Nanobody design against a helical face of an LprI family protein

The nanobody covered a helical surface of a lysozyme inhibitor LprI family protein from Undibacterium, where alanines, a glycine and a valine lay among charged and polar side chains and a pair of tyrosines. Every structure and every effect on binding described here was computed, not measured.

Target sequence, possibly one domain of the protein: MKSVHIAILALFYTLATTAAQAEIVCANINTPQEEARCMAGEVDKANKKLSSYLQAAKSRLQQEDDNKLDLDATQRAWENYRSAHCDDVYTYWASGSIRYRQSAQCQLDLTLTRTRDVWQAYLTFADSTPALLPAP

Starting nanobody: QVQLQESGGGLVQPGGSLRLSCAASGSISKFLQVGWYRQPPGKQREWVATIYRYVPNLYADSVKGRFAISRDNAKNTVYLQMNDLKPEDTAVYYCNAKENDVESWGQGTQVTVSS

Numbering ran sequentially along each chain, without an antibody scheme. The starting interface came from the binder's CDR2 loop, whose Y52, Y54, P56 and L58 rested on target A40, V43, Y100 and Q33, respectively. Each mutant was made from the best design so far.

The first mutant combined R53→E and P56→F in CDR2. Binder R53 had no stable partner, while P56 lay against target Y100. The mutant ranked lower than the start. It could not be placed reliably on the target, so neither the charge reversal nor the loss of the rigid proline could be singled out.

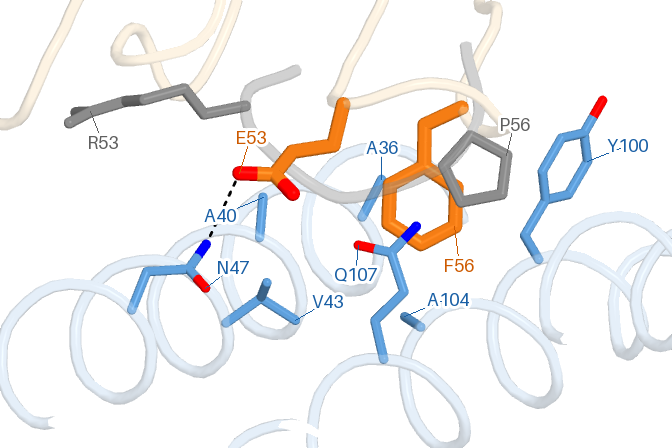
R53→E and P56→F near target A40, V43 and Y100, with old side chains gray, new ones orange and target residues blue. Only one of the repeated predictions is pictured each time, with dashes for its possible hydrogen bonds; only those that persist from model to model count as bonds in the text.

R53→A came next with L58→Y, shortening the same arginine and putting an aromatic ring where leucine had met target Q33. This pair came out behind in the prediction. No dependable pose emerged to explain why, and the starting design was retained.

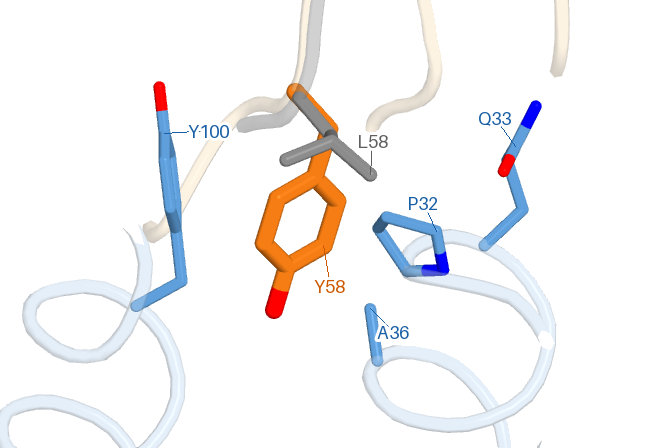
L58→Y laid onto the earlier design's pose, beside target P32, Q33, A36 and Y100.

K98→D reversed a charge in CDR3, where the lysine had made no lasting target contact. The mutant ranked higher and became the best design so far. Binder D98 formed a salt bridge with target R37, as did binder D101, and binder L32 gained packing against target D44. Replacing a positive charge with a negative one near the arginine probably accounted for the gain.

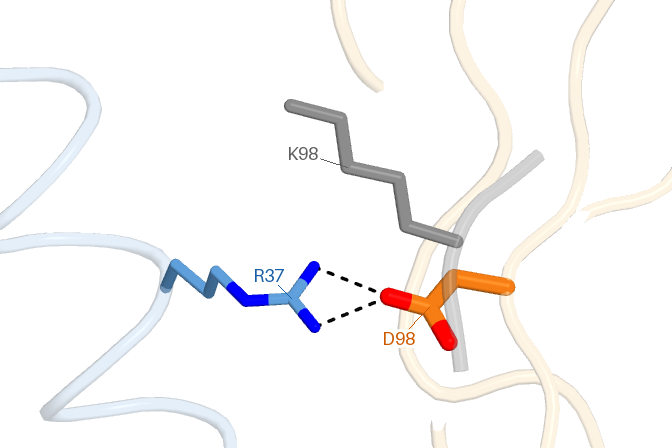
K98→D beside target R37.

L32→Q in CDR1 was paired with Y52→R in CDR2. The leucine had covered target A40, G41 and D44, and the tyrosine had leaned on target A36. The result ranked far lower, and its placement was uncertain. Losing aromatic packing may have been costly, but the two substitutions were not tested separately.

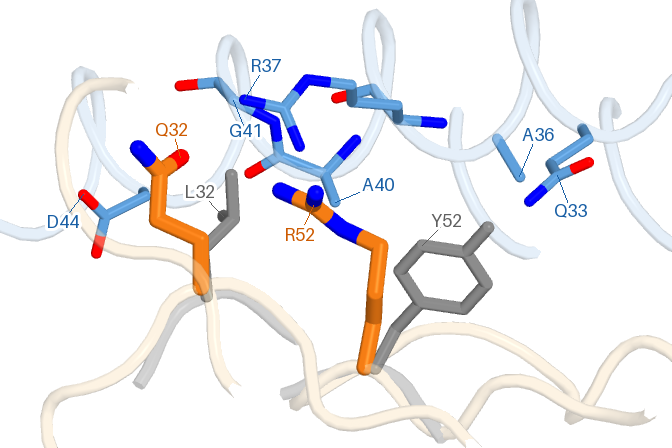
L32→Q and Y52→R overlaid on the earlier design's pose, near target A36, A40, G41 and D44.

L32→S shortened that same leucine over target A40, G41 and D44, while N100→D changed a CDR3 asparagine that had grazed target K48. The mutant came out ahead, and both substitutions were carried forward. Binder S32 only brushed target D44, and binder D100 had no steady partner. Binder V55 gained contact with target V43, while binder Y54 lost its packing on D44. These shifts did not clearly explain the improvement.

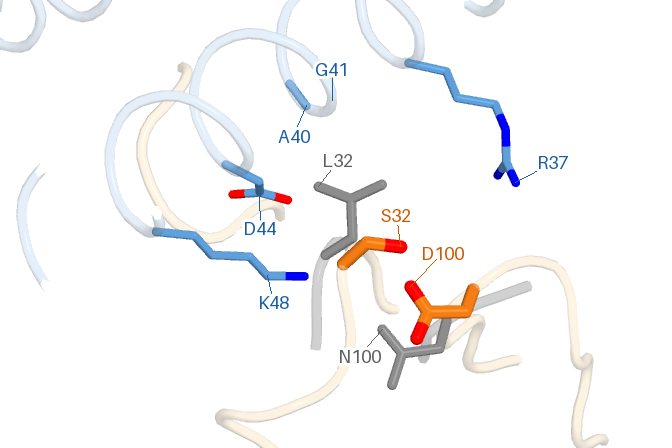
L32→S and N100→D with target R37, A40, G41, D44 and K48.

The next mutant carried S32→K and T50→M. The serine had been just within reach of target D44, and the CDR2 threonine had no regular contact. The prediction put it behind. Binder K32 packed against D44, while M50 found no partner. Elsewhere, gains included a salt bridge from binder D100 to target K48, but binder L58 left target Q33 and binder D101 lost its bridge to target R37. Those losses may have outweighed the gains.

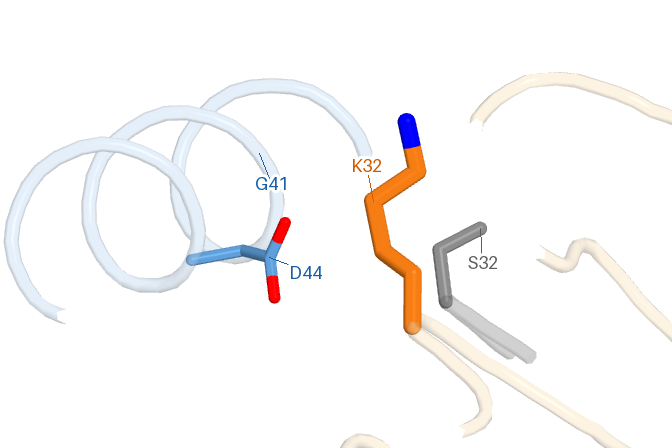
S32→K beside target G41 and D44.

P56→T and D101→E altered a CDR2 proline that now sat against target Y90, Y100 and S103, and a CDR3 aspartate paired with target R37. This mutant fell far behind. The threonine kept the tyrosine contacts but not S103, and the glutamate held no stable contact despite its unchanged charge. Proline's rigidity, aspartate's shorter reach or both may have mattered.

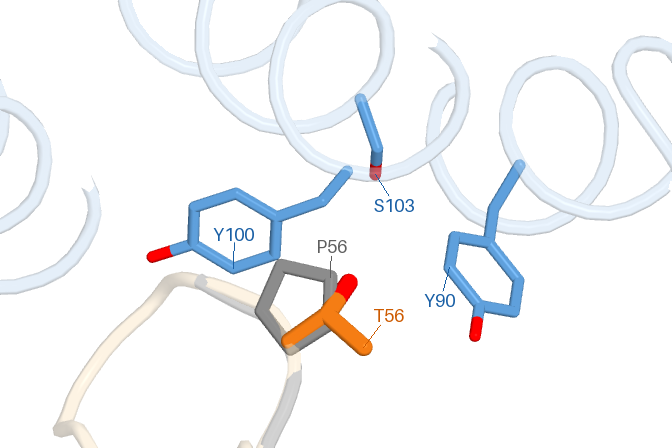
P56→T against target Y90, Y100 and S103.

V55→L and L58→M exchanged hydrophobic side chains in CDR2. The valine had touched target A40, V43 and A104, and the leucine target P32, Q33 and Y100. The mutant ranked far higher and became the best design so far. Binder L55 lay on target A40, S103 and A104, while M58 kept its predecessor's partners. Binder S32 settled against target D44, and framework Y37 gained a hydrogen bond to target Q33. A better hydrophobic fit, from either substitution or both, plausibly offset the costs: binder P56 lost target S103, binder D101 lost target R37, and binder D100 approached the like charge of D44.

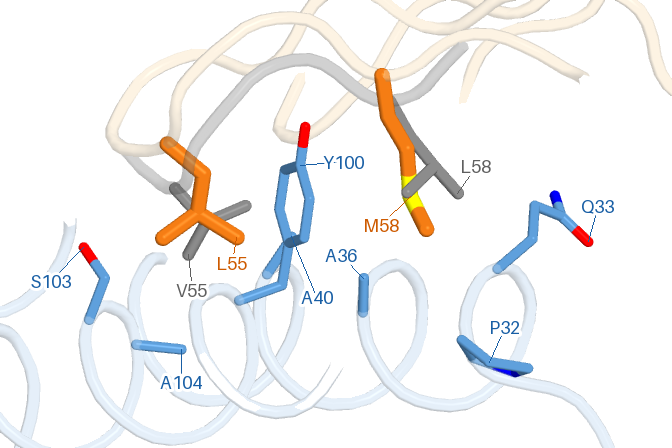
V55→L and L58→M among target P32, Q33, A40, Y100, S103 and A104.

K30→D in CDR1 and R53→K in CDR2 both concerned target D44, which the lysine had skimmed and the arginine now held in a salt bridge. The ranking was essentially unchanged, and neither was kept. Binder K53 preserved the bridge and D30 remained marginal, suggesting that either positive side chain could serve at position 53.

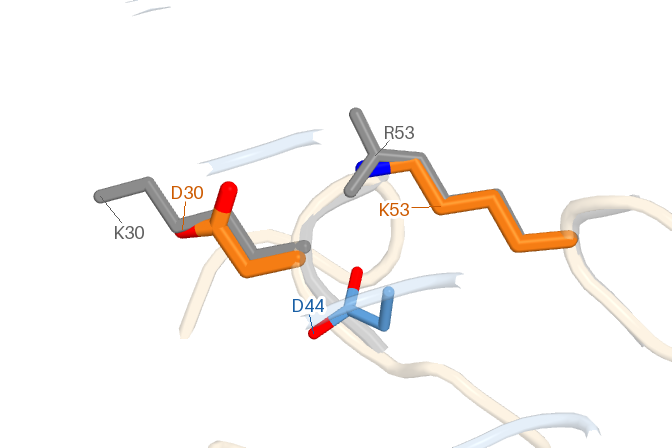
K30→D and R53→K around target D44.

S32→N was tried alone, replacing a serine that rested on target A40 and D44. It came out about level, so serine stayed. The asparagine kept both contacts and added a hydrogen bond to the A40 backbone, but salt bridges from binder R53 to target D44 and binder D101 to target K45 disappeared. The gain and losses may have cancelled.

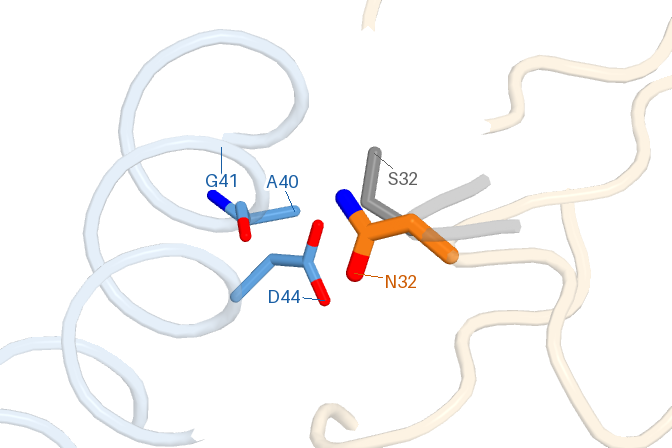
S32→N beside target A40, G41 and D44.

S32→R changed that serine over target A40 and D44 again, this time with Y54→I. The CDR2 tyrosine had packed against target V43 and N47, with a backbone hydrogen bond to target Q107. The pair ranked far lower. Binder R32 did form a salt bridge with D44, and I54 retained V43 and Q107 while trading N47 for A40. However, binder Y37 lost target Q33 and binder D101 lost target K45. The bulky arginine or the missing ring may have unsettled the wider interface.

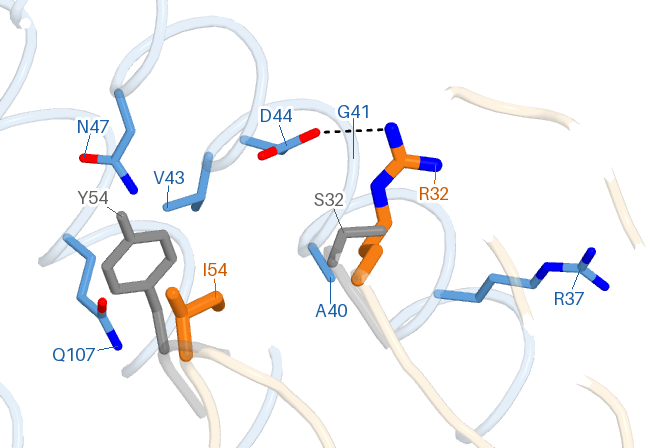
S32→R and Y54→I with target A40, G41, V43, D44, N47 and Q107.

Y52→I and L55→R replaced the CDR2 tyrosine on target A36 and A40 and the leucine on target A40, S103 and A104. The prediction placed this mutant far behind. The isoleucine reached only A36, the arginine lay instead on target A36 and Y100, and binder Y54 lost target N47 and Q107. A long, charged side chain probably suited the alanine-rich patch poorly, although removing the ring could also have contributed.

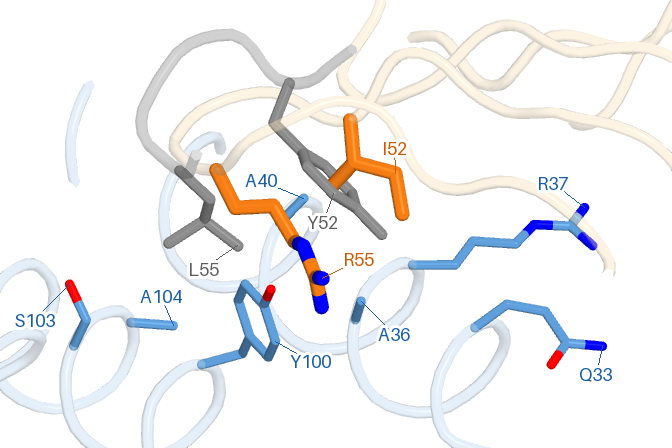
Y52→I and L55→R near target A36, A40, Y100, S103 and A104.

Q33→L, in the binder's CDR1, accompanied Y54→W. The glutamine had lain along target R37, and the tyrosine had engaged target V43, N47 and Q107. The mutant ranked about the same and was not adopted. The leucine still met R37, while the tryptophan kept the old contacts, reached target D44 and R82, and hydrogen-bonded to D44. Why this wider coverage brought no advantage was unclear.

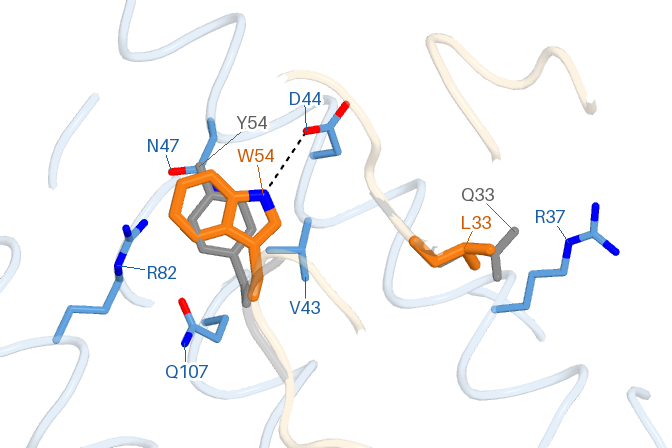
Binder Q33→L and Y54→W with target R37, V43, D44, N47, R82 and Q107.

S32→P and D98→R changed the serine against target A40 and D44 and the aspartate bridged to target R37. Together they ranked lower. The proline retained only D44, and binder R98 put a positive charge against R37. Binder E103 lost its bridge to R37, and binder D101 its bridge to target K45, though binder E99 gained one to target K48. Repulsion was a likely cause, consistent with K98→D, but the proline's share was unknown.

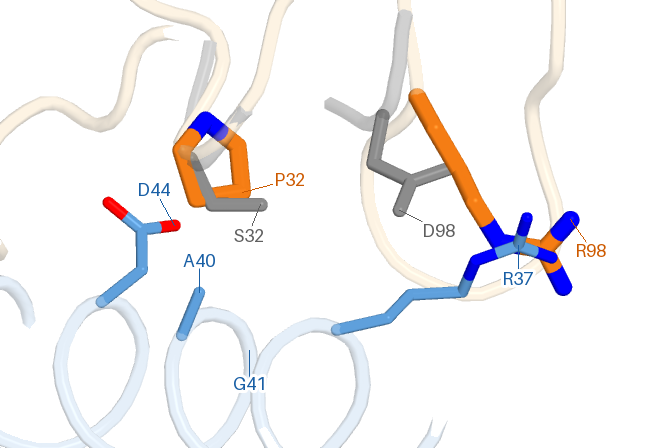
S32→P and D98→R near target R37, A40, G41 and D44.

S32→F was combined with L55→R, enlarging the serine on target A40 and D44 and placing a charge where leucine had met target A40, S103 and A104. The mutant came out far behind, with no trustworthy pose. Both mutants containing R55 had now fared badly, which cast suspicion on it without isolating its effect.

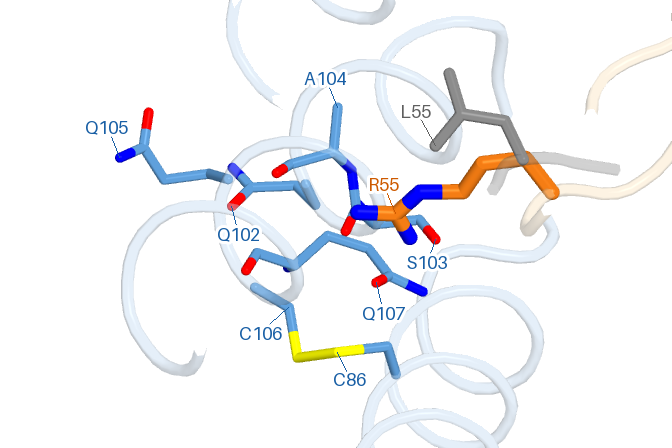
L55→R superimposed on the earlier design's pose, near target S103, A104 and Q107.

The best design overall was the one produced by V55→L and L58→M, which also carried K98→D, L32→S and N100→D. It ranked far higher than the start, and its interface was predicted with confidence.

Final nanobody: QVQLQESGGGLVQPGGSLRLSCAASGSISKFSQVGWYRQPPGKQREWVATIYRYLPNMYADSVKGRFAISRDNAKNTVYLQMNDLKPEDTAVYYCNADEDDVESWGQGTQVTVSS

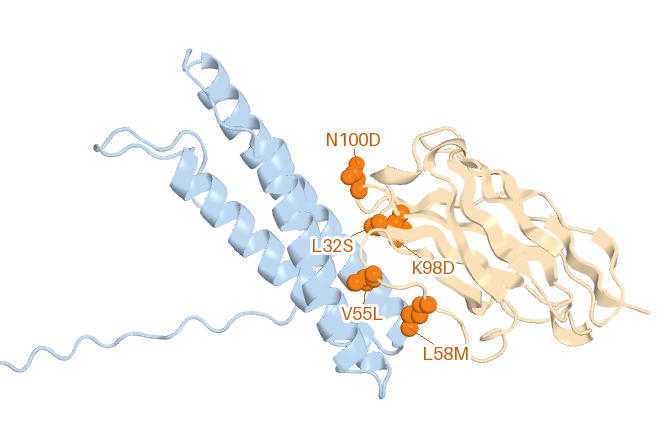
The final complex, with the target pale blue, the binder pale orange and side chains that differ from the start as orange spheres.

The predictions favored an interface carried by hydrophobic CDR2 side chains: binder Y52 over target A36 and A40, L55 over target A40, S103 and A104, P56 against target Y90, and M58 against target P32, Q33 and Y100. An aromatic residue at binder position 54 covered target V43 and N47, with tryptophan tolerated in place of tyrosine. Backbone hydrogen bonds linked binder Y54 and N57 to target Q107 and Y100, and framework Y37 and W47 met target Q33.

Around that core, the predictions favored complementary charges. The clearest case was aspartate at binder position 98 facing target R37, joined there by binder E103. Binder D100 and D101 paired with target K48 and K45, and arginine or lysine at binder position 53 paired with target D44. Small, polar serine or asparagine suited binder position 32. The main thing to avoid was positive charge at position 98. Arginine at 55, long basic or aromatic side chains at 32, and replacement of Y52 or P56 also looked unfavorable, though each was seen only alongside another substitution.